The starting design is an antibody Fv set against the response regulatory domain of ethylene receptor 2 from rice (Oryza sativa subsp. japonica). Its VL loops and CDR-H3 rest on a helical surface, while CDR-H1 and CDR-H2 reach the helix ends and adjoining loops. All structures and binding effects described here are predictions, not measurements.

Target sequence: QVILVDSDDTNRAVTHKLLEKLGCLVLSVTSGIQCINSFASAESSFQLVVLDLTMRTMDGFDVALAIRKFRGNCWPPLIVALAASTDDTVRDRCQQAGINGLIQKPVTLAALGDELYRVL

Starting design: VH: EVQLVESGGGLVKPGGSLRLSCAASGFTSKAVFDNWVRQAPGKGLEWVSSIWAKDGATYYPDSLKGRFTISRDSAKNSLYLQMNSLRADDTAVYYCARTTKISSDNYLRALTYWGQGTLVTVSS VL: QPVLTQPPSVSGAPGQRITISCTGSSSIDFKYDIIHWYQQLPGTAPKLLIYGDNKRPSGVPDRFSGSKSGTSASLAITGLQAEDEADYYCQSVNIFDIGIVTFGTGTKVTVL

Here is the predicted structure of the unmutated complex.
């Protein structure tokens, strides 16, 4: 089960469809706070969070840090980020925030599939 | 009808122990967090403890760590607070409160339902 | 632990609009916080009044509203009524430490 976090309605809809094509059960949310809410309230653990790093209301790196600081007894999810750039600076910030994978936008089915396979 | 009912309050001497219970009934939504909140006479609300229903993780303010223990029995739909080494400044009405899902949005840690409280008096 | 400061008391005549502020110590930005509000009528348990900064649970009249700026949160009561005489508490939750719950100092509302 996957949480998709993206504040842009169009991008979120496209990425949701791509994740479904890859066989994922997807819960889409529009904000980092909704993501934290859903993570805290879900009966089952989410295995994966797909997270847009450029959300207007909250820095995606901050959302990843918040997920990593949530100290429950459950297995923590994998986090794959969507970013405008994948340069070394972005990669270093992802590593520091506990982000496991990174995909450059625009998201394609192939790129999404390859990165999910690599992190699993 | 949704209810939270606390019990176990009473008079106890300093240094003593007391165990509070909270019985939940009538809920159709699952608990997300169960909580204890206290209110000293004439004072404001003070958070005491929470337990995450999903995996049993517990949370306390630094000032209460080591003295108070929250626990939950999901089969009995009951919440407990074990209070040890009680002091006069622990005198308060103790409320149990439940966090449930309200909507798809922004209810994180809201105390959705409250009991009516049980009085704990710590006095010589 | 952060302190949420509220005015100790606010009063208004029936029909008036009043506001209750909730501010963090050192004017810390509430960007990463969710604010809830509670009403406690005399001699009763608190009840949830506003959640998620500005949302009303079922049964709460629309004359109650919440807002949050970058440095403070506010509860407004329009059309003040005698039954609004109560204590009001804000609560904050920071997404970086969701295990912690912080209540405001409380505001007594008096209807003149």
């Amino acid at each position: 089960q996957v949480i998709l976090v993206d504040s842009d309605d169009t991008n979120r809809a496209v990425t949701h469809k791509l994740l479904e094509k890859l066989g994922c059960l997807v819960l889409s949310v529009t904000s980092g706070i909704q993501c934290i809410n859903s993570f805290a309230s879900a009966e089952s653990s989410f295995q994966l969070v797909v997270l847009d790093l450029t959300m207007r209301t909250m820095d995606g790196f901050d959302v990843a840090l918040a997920i990593r600081k949530f100290r429950g007894n459950c297995w923590p999810p994998l986090i794959v980020a969507l970013a405008a750039s994948t340069d070394d600076t972005v990669r270093d910030r992802c590593q520091q925030a506990g982000i496991n994978g990174l995909i450059q936008k625009p998201v394609t089915l192939a790129a999404l599939g390859d990165e999910l396979y690599r992190v699993l | 009808e949704v209810q939270l009912v606390e019990s176990g309050g009473g008079l106890v001497k300093p240094g003593g122990s007391l165990r509070l219970s909270c019985a939940a009934s009538g809920f159709t939504s699952k608990a997300v967090f169960d909580n204890w909140v206290r209110q000293a006479p004439g004072k404001g609300l003070e958070w005491v403890s929470s337990i995450w229903a999903k995996d049993g993780a517990t949370y306390y303010p630094d000032s209460l760590k080591g003295r108070f223990t929250i626990s939950r029995d999901s089969a009995k739909n009951s919440l407990y607070l074990q209070m040890n080494s009680l002091r006069a400044d622990d005198t308060a009405v103790y409320y149990c409160a439940r966090t449930t899902k309200i909507s798809s949005d922004n209810y994180l840690r809201a105390l959705t339902y409250w009991g009516q409280g049980t009085l704990v008096t710590v006095s010589s | 632990q952060p302190v949420l400061t509220q005015p100790p008391s606010v009063s208004g005549a029936p029909g008036q609009r009043i506001t209750i502020s909730c501010t963090g110590s050192s004017s810390i930005d509430f960007k990463y916080d969710i604010i809830h509000w509670y009403q406690q009528l005399p001699g009763t348990a608190p009840k949830l009044l506003i959640y998620g900064d500005n949302k009303r649970p079922s049964g709460v009249p629309d004359r109650f509203s919440g807002s949050k700026s970058g440095t403070s949160a506010s509860l407004a009561i329009t059309g003040l009524q005698a039954e609004d005489e109560a204590d009001y508490y804000c609560q904050s939750v920071n997404i970086f430490d969701i295990g912690i719950v912080t209540f405001g100092t409380g505001t007594k509302v008096t209807v003149l």

Numbering runs sequentially along each chain; binder residues are marked VH or VL, and unmarked residues are the target's. At the outset, VH W52 lies against A40, F70 and G72, VL F96 covers D62, L65, A66 and K69, and the CDR-H3 backbone hydrogen-bonds to N37. Each candidate is made from, and compared with, the best design so far, called the parent.

The first candidate changes V to Y at VH position 32 and F to W at VL position 96. The predicted change in binding is a large decrease. The valine touched A40 and S41, and the phenylalanine lay along a helix. The edited Fv cannot be placed reliably, so crowding by the larger rings is only a possibility.

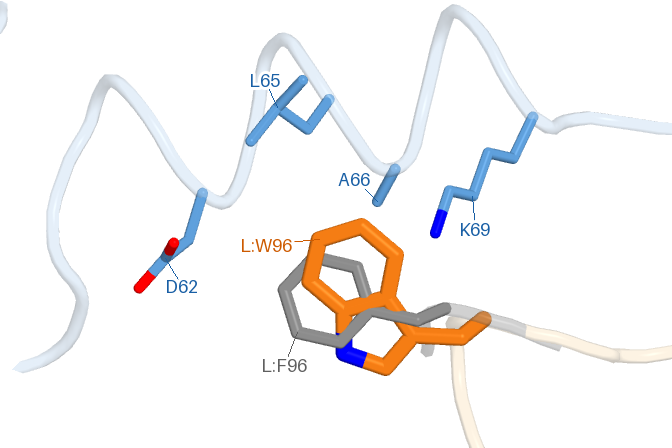
F to W at VL 96, with the old side chain gray, the new one orange, and target D62, L65, A66 and K69 blue. Only one of the repeated predictions is pictured each time, with dashes for its possible hydrogen bonds; only those that persist from model to model count as bonds in the text.

The second candidate changes A to I at VH 57 and I to V at VL 34. With the parent as baseline, predicted affinity rises. VL V34 keeps the contact with I33. VH I57 finds no steady partner where alanine grazed R71 to N73, and nearby VH D55 loses its hydrogen bonds to N73. The contacts do not explain the gain. Both edits carry forward.

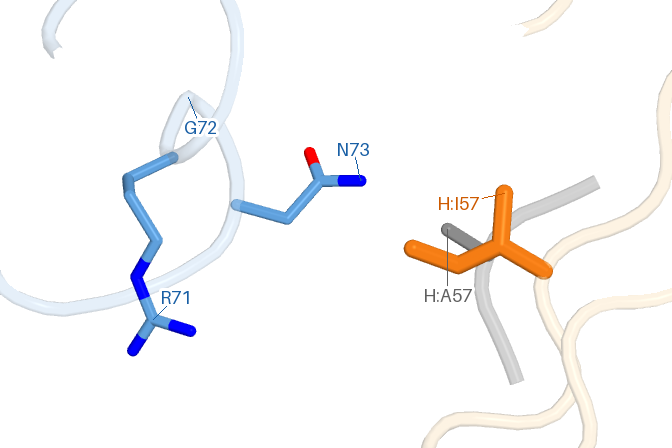
A to I at VH 57, beside target R71, G72 and N73.

The third candidate changes A to V at VH 53, I to F at VH 57 and Y to S at VH 107. The predicted outcome is about the same affinity, and the parent stays. VH F57 gains contact with R71 and G72, while VH S107 gives up tyrosine's hydrogen bond to S41 and only skims N37. VH 53 remains unengaged. Gain and loss may cancel.

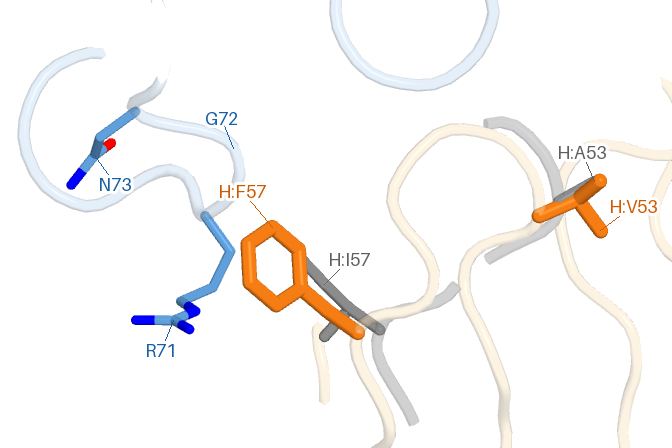
I to F at VH 57 and A to V at VH 53, with target R71, G72 and N73.

The fourth candidate changes F to W at VH 33, W to F at VH 52 and D to N at VH 55. The computed verdict is a gain in binding. Where phenylalanine hardly reached A40, VH W33, with its indole NH, hydrogen-bonds to that backbone and also meets F70. It seems to take over the bond VH W52 supplied, while VH F52 spreads across A40, S41, F70 and G72. VH N55 bonds to the G72 backbone, where aspartate had no steady contact. The credit cannot be divided, and all three edits are kept.

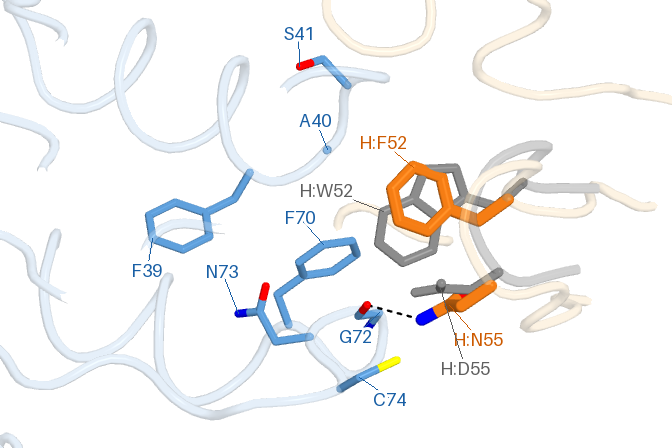
W to F at VH 52 and D to N at VH 55, with target A40, S41, F70, G72 and C74.

The fifth candidate introduces R to L at VH 109, D to L at VL 33 and I to V at VL 98, which together are expected to raise binding. VL V98 keeps F70 but releases I36. Neither charged residue had a steady target partner, and of their replacements only VL L33 brushes the target, at I33. The benefit may be indirect, since VH K54 gains a hydrogen bond to S44 and VH I57 now meets R71. This becomes the parent.

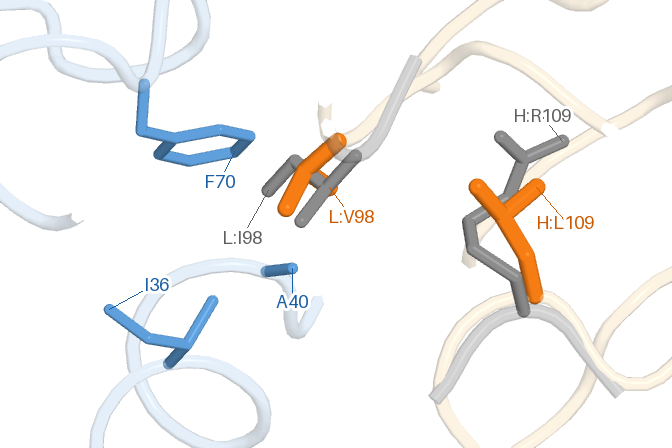
I to V at VL 98 and R to L at VH 109, with target I36, A40 and F70.

The sixth candidate edits CDR-H2: F to M at VH 52, T to V at VH 58 and Y to K at VH 59. Modelled binding decreases. Methionine keeps A40 and F70 but loses S41 and G72, the other two positions let go of R71, and VH W33 parts from F70. Flexible chains may cover this surface less well than flat rings. The parent stays.

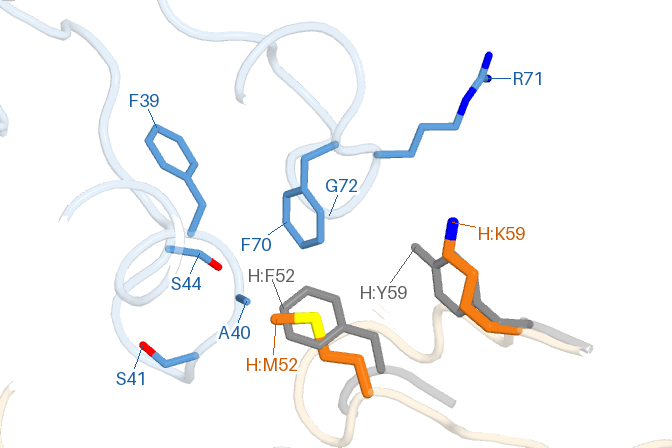
F to M at VH 52 and Y to K at VH 59, with target A40, S41, F70, R71 and G72.

The seventh candidate changes D to A at VH 105 and V to W at VL 98. Against the parent, predicted affinity falls steeply. Tryptophan extends beyond valine's contact with F70 to I36, A40 and A66, but VH 105 and VH 107 lose their backbone hydrogen bonds to N37, while VH N106 gains one. The bulky ring, the lost aspartate or both may shift CDR-H3. Neither edit is kept.

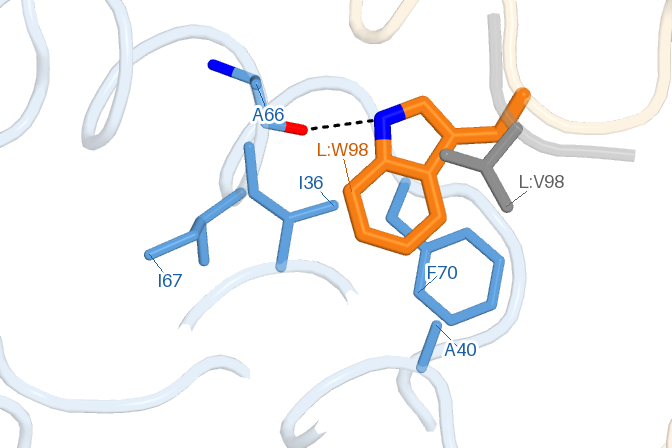
V to W at VL 98, with target I36, A40, A66 and F70.

The eighth candidate changes N to L at VH 55 and I to L at VH 57. The predicted outcome is a large loss of affinity, so the parent stands. VH L55 lacks asparagine's amide and loses the bond to G72, VH L57 leaves R71, and VH F52 also slips off G72. This suggests that the exposed loop backbone prefers a polar partner, though neither edit is tested alone.

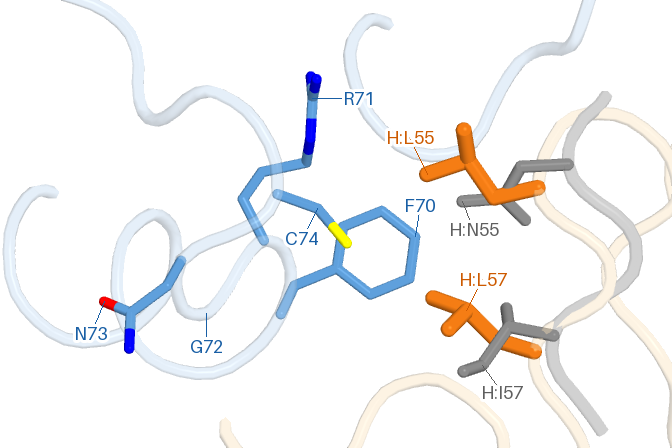
N to L at VH 55 and I to L at VH 57, beside target F70 to C74.

The ninth candidate changes F to V at VH 52, K to R at VH 54 and I to P at VL 95. The computed verdict is a large loss of binding. Valine retains only S41 from the ring's footprint, arginine trades the bonds to S44 for one to the A42 backbone, and proline exchanges A66 for I33. VH W33 also loses F70 and VH N55 loses G72, so a loosened hold on that loop is a plausible cause. The edits are dropped.

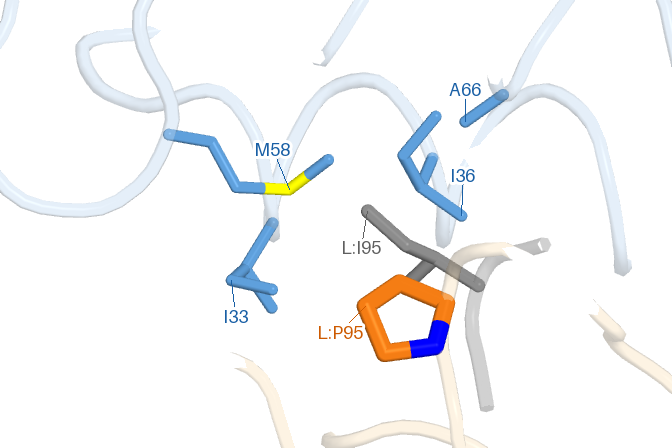
I to P at VL 95, with target I33, I36, M58 and A66.

The tenth candidate introduces F to M at VH 52 and Y to R at VH 107, which are expected to lower binding. This time methionine holds F70 and G72 but loses A40 and S41, again covering only part of the ring's patch. Arginine merely grazes N37, where tyrosine gave both packing and a backbone hydrogen bond. Either loss could matter, and the parent stays.

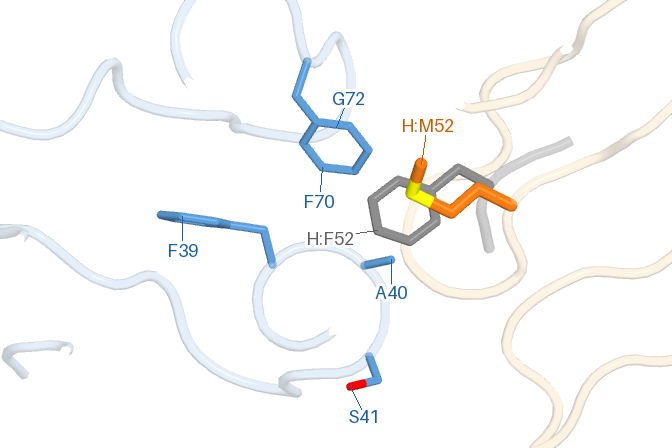
F to M at VH 52, with target A40, S41, F70 and G72.

The eleventh candidate changes F to R at VH 52, N to D at VH 55 and I to E at VH 57. The predicted change in binding is a decrease. Glutamate forms a salt bridge with R71, and the new arginine bonds to the R71 backbone. However, VH 52 loses A40, S41 and G72, and aspartate, whose side chain cannot donate a hydrogen bond, loses the bond to G72. The new polar contacts apparently do not cover the cost, and none of the edits is kept.

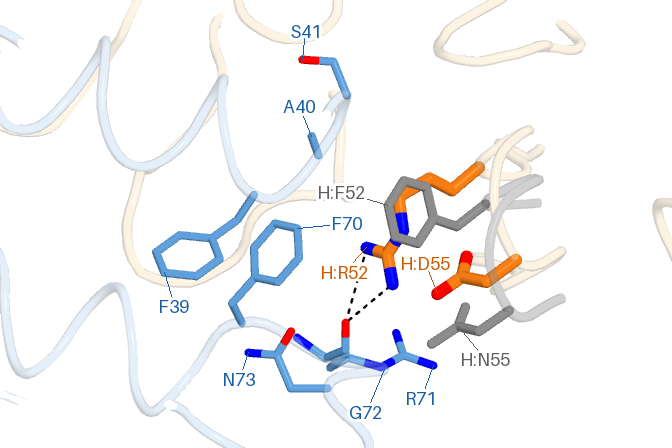
F to R at VH 52 and N to D at VH 55, with target A40, S41, F70, R71 and G72.

The twelfth candidate changes L to F at VH 108 and F to W at VL 96. Modelled affinity falls below the parent's. VH F108 keeps the backbone bond to N37 and adds packing against I36, N37 and A40, whereas VL W96 loses K69 and VH K54 loses a bond to S44. The larger side chains may fit less comfortably, but the contacts do not settle the cause. The parent stands.

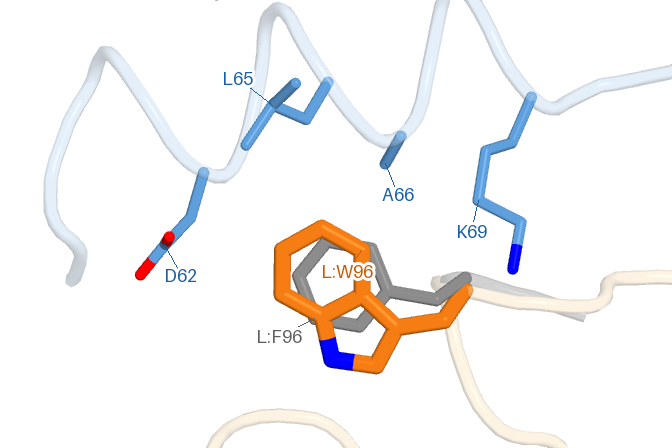
F to W at VL 96, with target D62, L65, A66 and K69.

The thirteenth candidate changes I to V at VH 57 and F to Q at VL 96. The predicted outcome is essentially unchanged affinity. Valine still meets R71. Glutamine only skims the helix that phenylalanine covered, but neighbouring VL D97 gains a salt bridge with K69 and VH N55 a bond to the R71 backbone, which may compensate. The parent is retained.

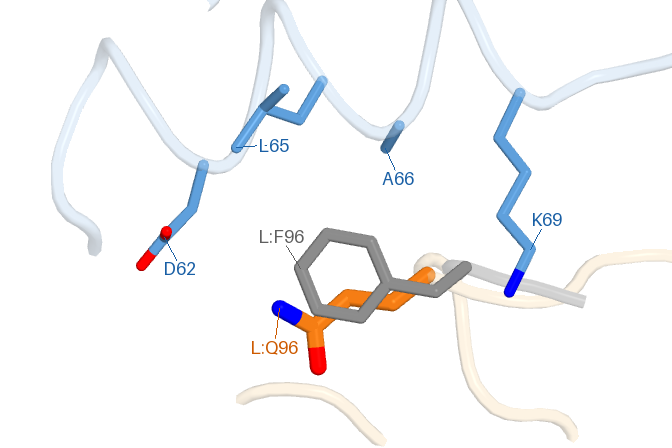
F to Q at VL 96, with target D62, L65, A66 and K69.

The fourteenth candidate changes N to D at VH 106, V to L at VL 34 and I to H at VL 95. The computed verdict is a large loss of binding, with no dependable placement of the Fv. In the parent, VH N106 is peripheral, VL V34 touches I33, and VL I95 sits among I36, M58 and A66. A polar histidine may suit that hydrophobic patch poorly, but its share is unknown. The edits are dropped.

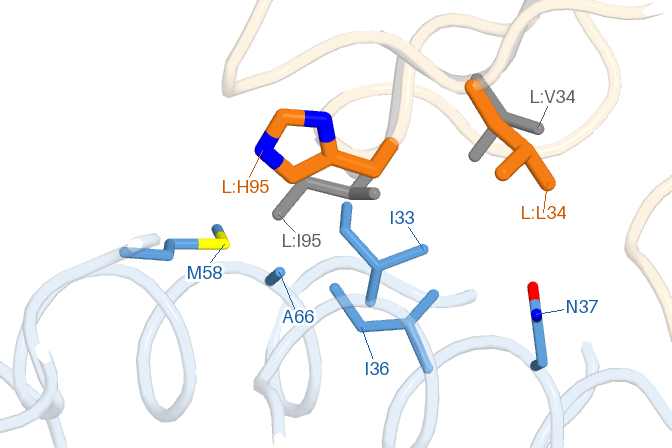
I to H at VL 95 and V to L at VL 34, with target I33, I36, M58 and A66.

The best design overall is the fifth candidate, predicted to bind far better than the start. It carries VH W33, F52, N55, I57 and L109, together with VL L33, V34 and V98.

Final design: VH: EVQLVESGGGLVKPGGSLRLSCAASGFTSKAVWDNWVRQAPGKGLEWVSSIFAKNGITYYPDSLKGRFTISRDSAKNSLYLQMNSLRADDTAVYYCARTTKISSDNYLLALTYWGQGTLVTVSS VL: QPVLTQPPSVSGAPGQRITISCTGSSSIDFKYLVIHWYQQLPGTAPKLLIYGDNKRPSGVPDRFSGSKSGTSASLAITGLQAEDEADYYCQSVNIFDVGIVTFGTGTKVTVL

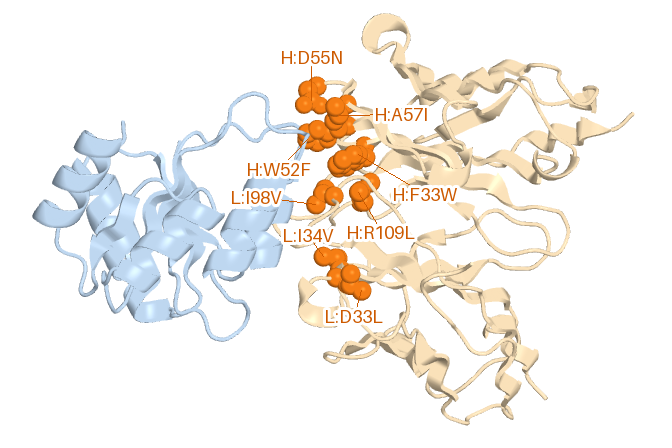
The whole final complex, with the target pale blue, the binder pale orange, and side chains that differ from the start as orange spheres.

Since every edit came with others, the target's preferences are inferences. Around A40 and the F70 to G72 loop, the predictions favor an aromatic pair, VH W33 and VH F52, with a neutral hydrogen-bond donor at VH 55. Every candidate that replaces VH F52 also pulls VH W33 off F70 and is predicted to bind less well. VH I57 and VH Y59 lie against R71, and VH 57 appears to accept valine or phenylalanine too. VH K54 reaches S44, while the backbone at VH 105, 107 and 108 holds N37.

On the VL side, the predictions favor compact, branched hydrophobic residues at positions 34, 95 and 98, facing target I33, I36, M58, A66 and F70, with VL Y32 hydrogen-bonded to D62. VL 96 suits phenylalanine and may tolerate glutamine. The predictions disfavor designs with tryptophan at VL 96 or 98, proline or histidine at VL 95, leucine at VH 55, or a non-aromatic residue at VH 52, even when those designs make new contacts.